Engineer: The target is the bacterial ribosomal silencing factor RsfS: MDTEQLLKTITSVIEDLKGLEVLSINVENKNAFADYMVLCHGTSSAHVKGISDKIGLTLKKEHLLPLGVEGYNEGQWVLMDYDAVIVHIFTESIRDAYQLEDLYKTTVNRDEPCEKSE

The starting nanobody, numbered sequentially along its chain, is: QVQLQESGGGLVQAGGSLRLSCAASGRTLLILVMGWFRQAPGKEREFVTAISVTGGTTNYADSVKGRFTISRDNAKNTAYLQMNSLKPEDTAVYYCAGGRRPFSLSLSEVNYWGQGTQVTVSS

Folding the sequences together gives this model.
């Protein structure tokens, strides 16, 4: 499965399960070993786990297992490492607290003092 | 693969200062927390400090609070440890550490280790 197909499969599953504020970030120039980061949030830990489960099951049918999964048991933040695509699934509160996407905004640099969340 | 490379260690007199650097390379998107551990001869490796890669959360061991400051340069994927008011008991090999969890770093949560840099504080 190439990177574009992998990305489309992951984002389609997230959309089908009503994952919120789905964001795909091209990180190829910022990391030599991944092309995309995908972020979304769920409405509860059960929703976060459900999104993670469906991604894992869908890609397993395509004979693709993640290199690693972190945070599943707590369901507050789940990281799924699919090599070329890194998936982050949060609860909204954890997404707001960590603000991971602000690190990778394409227009963001260290000299811009005011940034909107999202 | 993630690689962590420390620099800045050395010999310094008590009361002096040193600044350590740790540059991350490879699959750095997997690192959500960077930090430092240290190991003195004959002792267990112990936590010193950690910072989230967003810079929003820092943690310090009680023994270094007020003397050590951790910071990060996101553009360089580099963490810095400013060590002030150094004491002979700070003498150790300092190891950069990286973790995949977002906020804190315990010894069991470290996924990636540097090679270590010697810090020696003479009395």
């Amino acid at each position: 499965m190439d990177t574009e197909q992998l990305l489309k499969t992951i984002t389609s599953v997230i959309e089908d399960l009503k994952g919120l504020e789905v964001l795909s970030i091209n990180v190829e120039n910022k990391n030599a070993f991944a092309d995309y980061m995908v972020l979304c949030h769920g409405t509860s830990s059960a929703h976060v786990k459900g999104i993670s489960d469906k991604i894992g099951l869908t890609l397993k049918k395509e004979h693709l297992l993640p290199l690693g999964v972190e945070g599943y048991n707590e369901g507050q933040w789940v990281l799924m490492d699919y090599d070329a695509v890194i998936v982050h699934i949060f609860t909204e509160s954890i997404r707001d607290a960590y603000q991971l996407e602000d690190l990778y905004k394409t227009t963001v640099n260290r000299d811009e003092p005011c940034e909107k969340s999202e | 693969q993630v690689q962590l490379q420390e620099s800045g260690g050395g010999l310094v007199q008590a009361g002096g200062s040193l600044r350590l650097s740790c540059a991350a390379s490879g699959r750095t998107l997997l690192i959500l927390v960077m930090g430092w551990f240290r190991q003195a001869p004959g002792k267990e490796r112990e936590f010193v400090t950690a910072i989230s890669v967003t810079g929003g959360t820092t943690n310090y061991a009680d023994s270094v609070k007020g003397r050590f400051t951790i910071s990060r340069d996101n553009a360089k994927n580099t963490a810095y440890l400013q060590m002030n008011s150094l004491k002979p008991e700070d003498t150790a090999v300092y190891y950069c550490a990286g973790g995949r969890r977002p906020f804190s770093l315990s010894l069991s949560e470290v996924n990636y280790w540097g090679q270590g840099t010697q810090v020696t504080v003479s009395s």

All structures and binding outcomes here are computed rather than measured.

True or false: changing the binder's L to I at position 32, in CDR1, weakens binding.

Analyst: True, predicted binding is weaker. Leucine rests against target W77, H88, Y98 and L100. Isoleucine keeps the backbone hydrogen bond to Y98 but loses H88 and L100, perhaps because branching nearer the backbone fits less well.

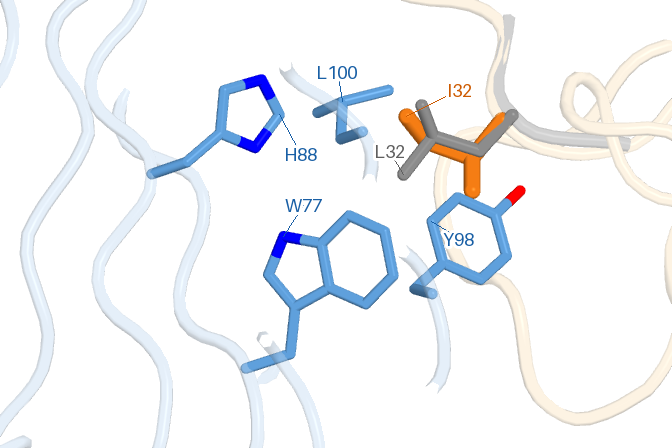
L to I at position 32, old side chain gray and new orange, with target W77, H88, Y98 and L100 in blue. These views use one predicted model apiece and draw its polar contacts as dashes; the description keeps to bonds found in a majority of the models.

Engineer: Would you expect R to I at position 27, L to D at 32 and N to Q at 111 to destabilise the complex?

Analyst: Yes, it is predicted to be greatly destabilised, with no reliable pose. Binder R27 had salt bridges to target D81 and D83, which isoleucine cannot make, and aspartate brings charge to a hydrophobic contact. Either could matter; binder N111 only grazed target E70.

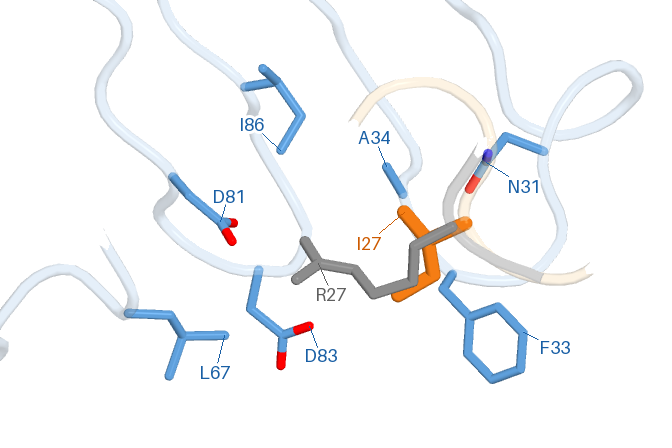
R to I at position 27, overlaid on the parent pose, near target F33, D81 and D83.

Engineer: Does the mutant with L to F at position 29 lose affinity?

Analyst: Yes, predicted affinity falls sharply. This CDR1 leucine nestles among target V27, N31, M37 and Y104. A rigid ring may not fit that arrangement, though the mutant has no dependable pose to confirm it.

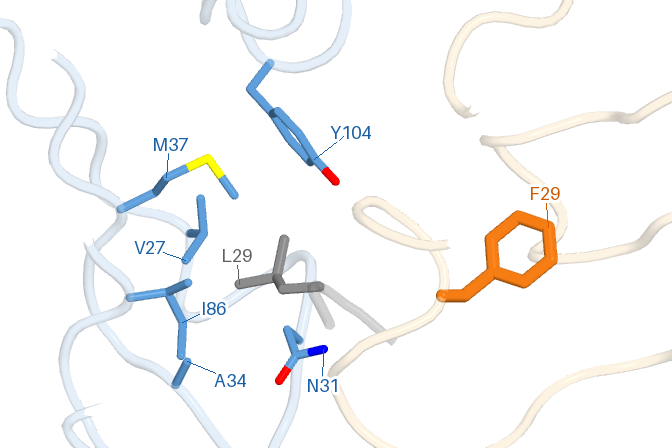
L to F at position 29, overlaid on the parent pose, near target V27, N31, M37 and Y104.

Engineer: Combine L to F at position 29 with L to H at 32 and V to T at 53. Stronger or weaker?

Analyst: Weaker, as modelled. The binder shifts, fitting F29 against target V27, D35, M37 and Y104. Binder H32 lacks leucine's hydrogen bond to target Y98, and position 53 stays marginal. Binder R27 trades target D81 for D35, so the effects reach beyond the changed residues.

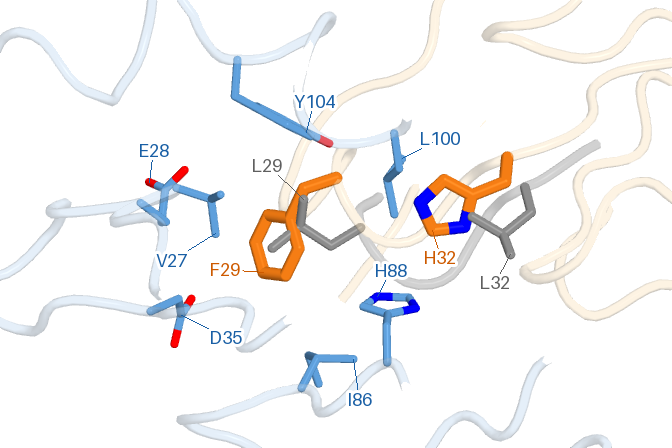
L to F at position 29 and L to H at 32, with target V27, D35, L100 and Y104.

Engineer: True or false: V to K at position 53, P to I at 102 and F to W at 103 make a weaker binder.

Analyst: True, computed binding weakens, in a different pose. Binder K53 forms a salt bridge with target D81, but CDR3 positions 102 and 103 lose their hold on target W77, I94, A97 and Y98. The new pairing apparently cannot compensate.

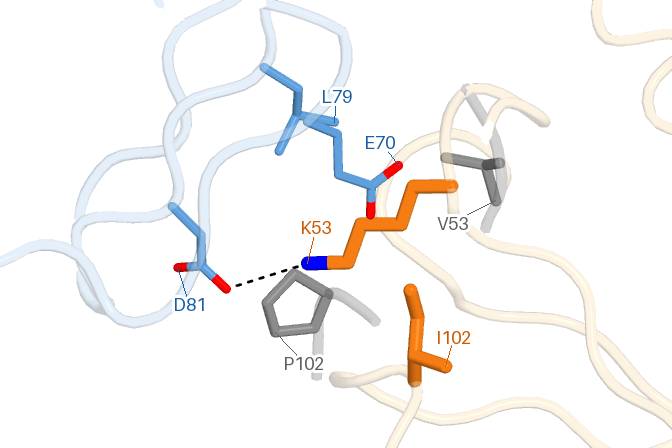
V to K at position 53 and P to I at 102, with the parent overlaid on the new pose, near target E70, L79 and D81.

Engineer: Would you expect R to T at position 27 alone to destabilise the complex?

Analyst: Yes, the predicted loss is large, and no convincing pose remains. Threonine is short and neutral, so it cannot replace arginine's salt bridges to target D81 and D83. That acidic patch probably anchors CDR1.

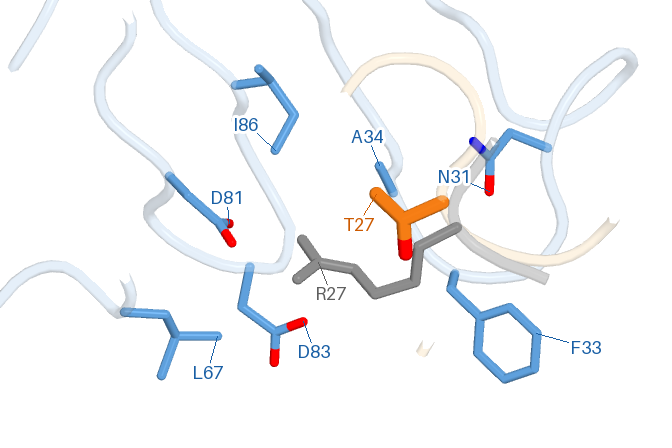
R to T at position 27, with target F33, D81 and D83.

Engineer: Does L to T at position 32 cost affinity?

Analyst: Yes, modelled affinity drops. Threonine keeps only target W77, while binder T54 loses target Y98 and binder F103 loses target I94. Leucine's hydrophobic bulk seems to support neighbouring contacts too.

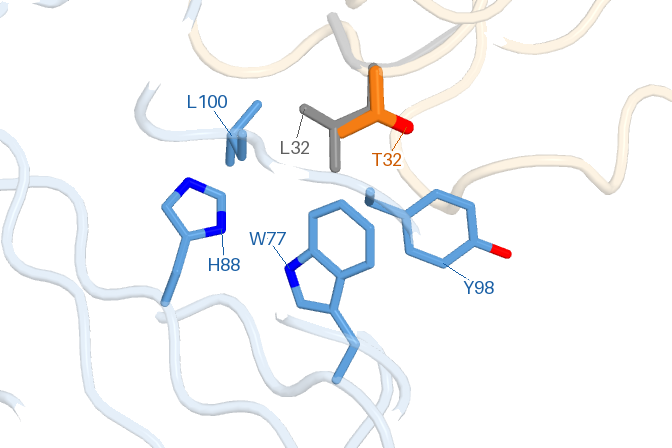
L to T at position 32, with target W77, H88, Y98 and L100.

Engineer: Pick the word for L to S at position 29, S to T at 52 and P to G at 102: stronger or weaker?

Analyst: Much stronger in the prediction, and this becomes the parent sequence. Binder S29 and G102 only brush the target, while T52 keeps the contact with target Y98. CDR1 sheds some packing, but binder R101 and N111 now engage target E70. Smaller residues may let the loops settle differently, though no single change can take the credit.

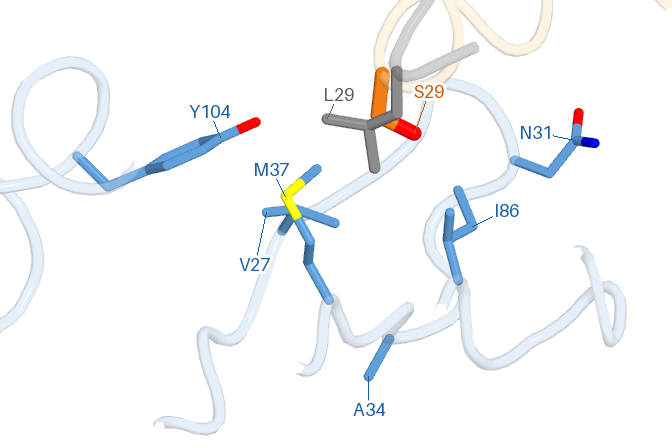
L to S at position 29, with target V27, M37, I86 and Y104.

Engineer: True or false: F to P at position 103 weakens this new parent.

Analyst: True, predicted binding is far weaker. Phenylalanine lies across target helix residues I94, A97 and Y98, whereas proline reaches only Y98. This hydrophobic surface appears to need the ring's coverage.

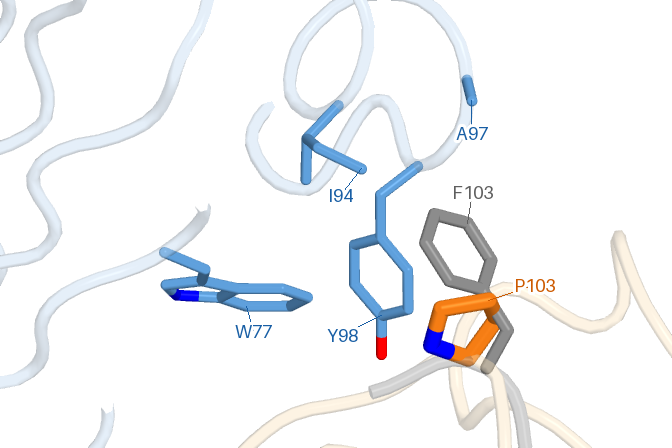
F to P at position 103, with target W77, I94, A97 and Y98.

Engineer: Would you expect G to K at position 102 to destabilise the complex?

Analyst: Yes, severely, according to the prediction, which gives no trustworthy pose. Glycine only skims target W77 and Y98, so lost contacts explain little. Lysine may crowd the site or alter the loop's shape.

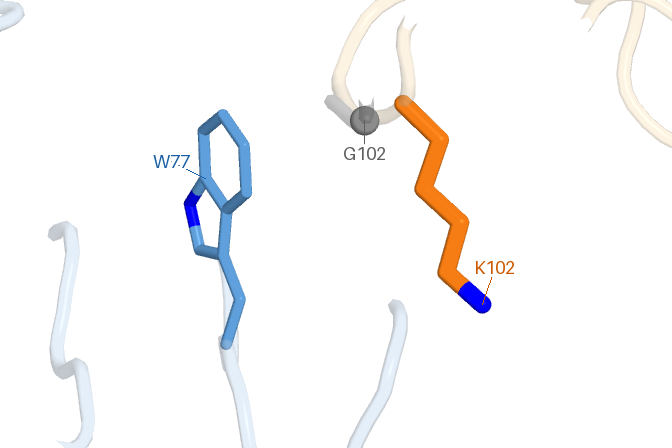
G to K at position 102, beside target W77.

Engineer: Does the mutant with R to P at position 27, S to M at 29 and L to F at 32 lose affinity?

Analyst: Yes, computed affinity falls steeply, and the binder sits differently. Proline gives up the salt bridges to target D81 and D83, methionine hardly reaches target L103, and phenylalanine lands on target F33, L79, D81 and I86, leaving leucine's site around W77.

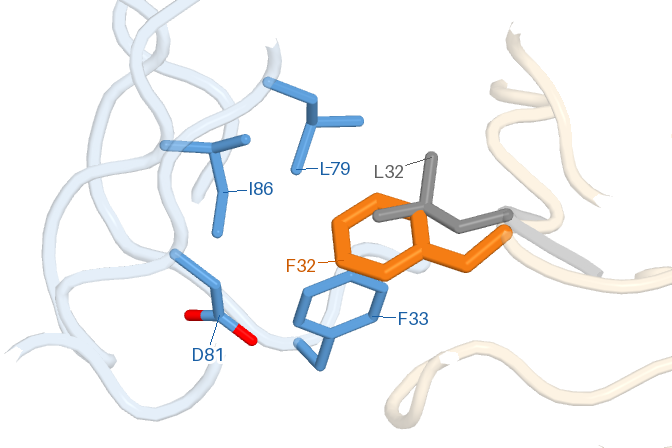
L to F at position 32, with the parent overlaid on the new pose, near target F33, L79, D81 and I86.

Engineer: Stronger or weaker for T to E at position 54, in CDR2?

Analyst: Stronger, as predicted, so E54 joins the parent sequence. Threonine leaned on target Y98. Glutamate keeps that contact, adds a backbone hydrogen bond to it, and reaches target D102 and L103. These gains presumably outweigh repulsion from the nearby negative charge of D102.

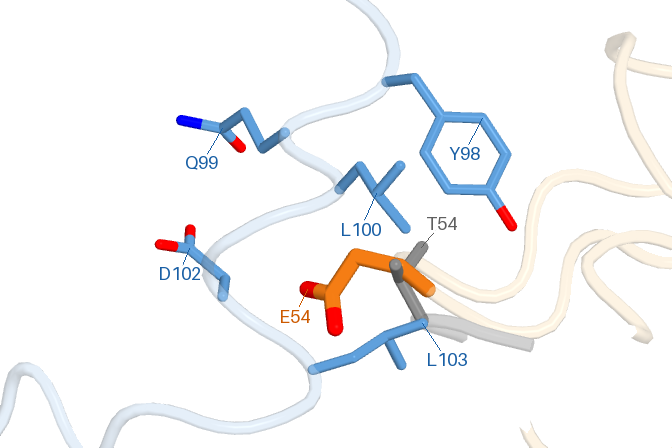
T to E at position 54, with target Y98, D102 and L103.

Engineer: True or false: L to M at position 30, L to R at 32 and T to V at 52 weaken binding.

Analyst: True, it is predicted to be far weaker, without a credible pose. In the parent, these positions touch target I86, W77 with L100, and Y98, respectively. Arginine's charge at a hydrophobic site is a plausible cause, but its effect is not isolated.

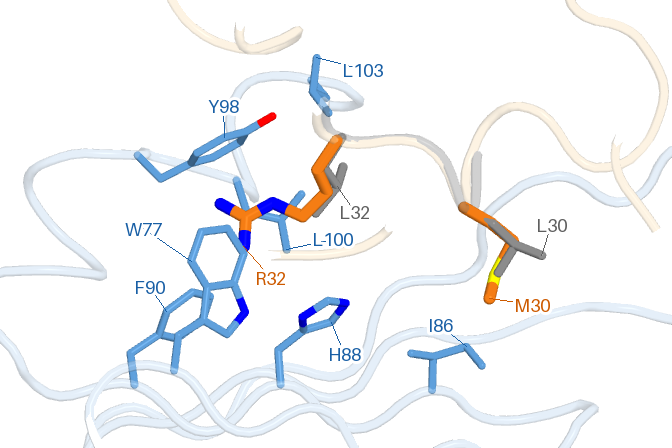
L to R at position 32 and L to M at 30, overlaid on the parent pose, near target W77, I86, Y98 and L100.

Engineer: Would you expect S to T at position 29, L to I at 32 and R to K at 100 to destabilise the complex?

Analyst: Yes, the modelled complex is much less stable. Positions 29 and 32 keep their contacts, but lysine loses the salt bridges that binder R100 makes with target E70 and D81. Binder E54 also loses its hydrogen bond to target Y98. Arginine's broad charged group may span the acids better, although isoleucine at 32 was already unfavorable alone.

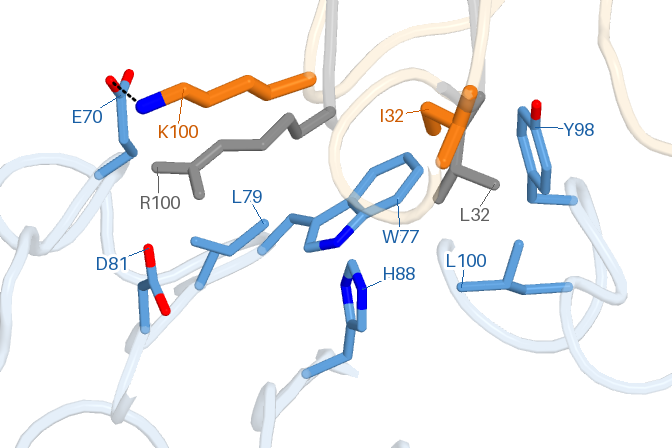
L to I at position 32 and R to K at 100, with target E70, W77, L79, D81 and Y98.

Engineer: Is affinity lost with G to S at position 26, S to T at 29 and F to L at 103?

Analyst: Yes, a large loss is predicted. The pose shifts: position 26 stays peripheral, position 29 moves from target V27 to A32, and binder R27 releases target D83. Leucine at 103 keeps target Y98 but misses I94 and A97, so losses in both loops may contribute.

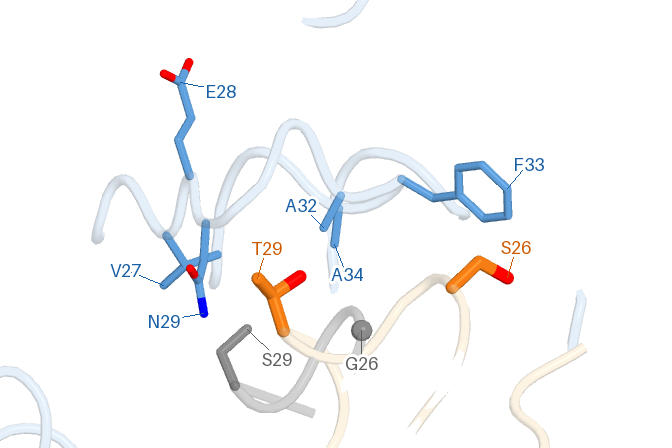
S to T at position 29 and G to S at 26, with target V27, A32 and F33.

Engineer: Pick the word for R to K at position 27, E to I at 54 and R to E at 101: stronger or weaker?

Analyst: Far weaker by prediction, with no settled pose. Binder R101 paired with target E70, which glutamate would probably repel. The other changes may disturb R27's salt bridges to target D35 and D83 and E54's fit against target Y98.

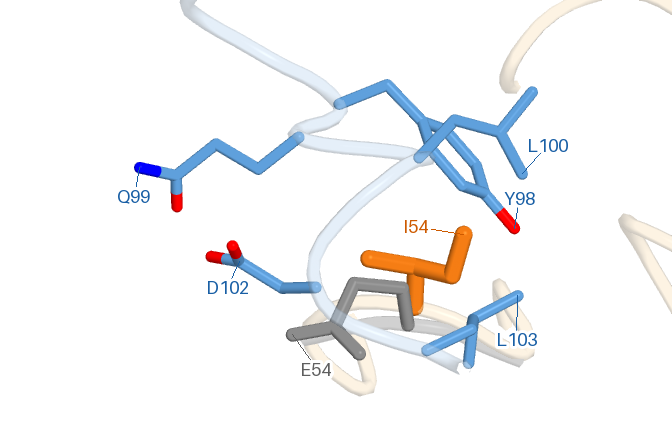
E to I at position 54, overlaid on the parent pose, near target Y98, D102 and L103.

Engineer: Which design comes out best overall?

Analyst: The one carrying L to S at position 29, S to T at 52, T to E at 54 and P to G at 102. It has a confidently modelled interface and is predicted to bind far better than the start: QVQLQESGGGLVQAGGSLRLSCAASGRTSLILVMGWFRQAPGKEREFVTAITVEGGTTNYADSVKGRFTISRDNAKNTAYLQMNSLKPEDTAVYYCAGGRRGFSLSLSEVNYWGQGTQVTVSS

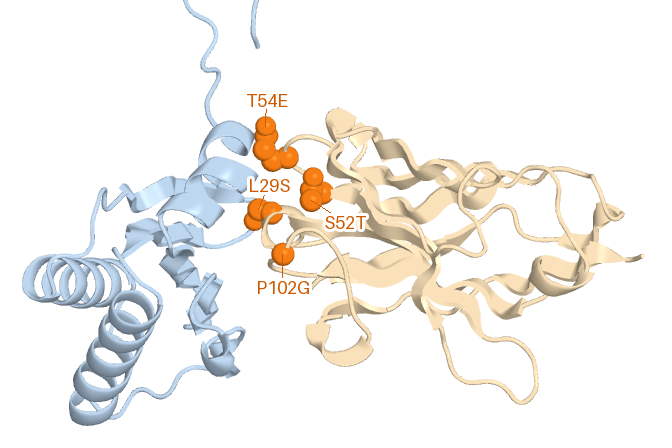
The whole final complex, target pale blue and binder pale orange, with side chains that differ from the start as orange spheres.

Engineer: What does this target want from a binder?

Analyst: The predictions favor arginines facing its acidic residues: binder R27 at target D35 and D83, binder R100 at E70 and D81, and binder R101 at E70. They also favor closely fitted hydrophobic side chains, with leucine at 32 against target W77 and L100, and phenylalanine at 103 across target I94, A97 and Y98. Glutamate at 54 extends the contact around Y98. Serine at 29, threonine at 52 and glycine at 102 are favored as a set.

The predictions argue against removing those arginines, reshaping L32, shrinking F103, or putting phenylalanine at 29 or lysine at 102. Even lysine in place of arginine looks risky, though that evidence comes only from combined changes.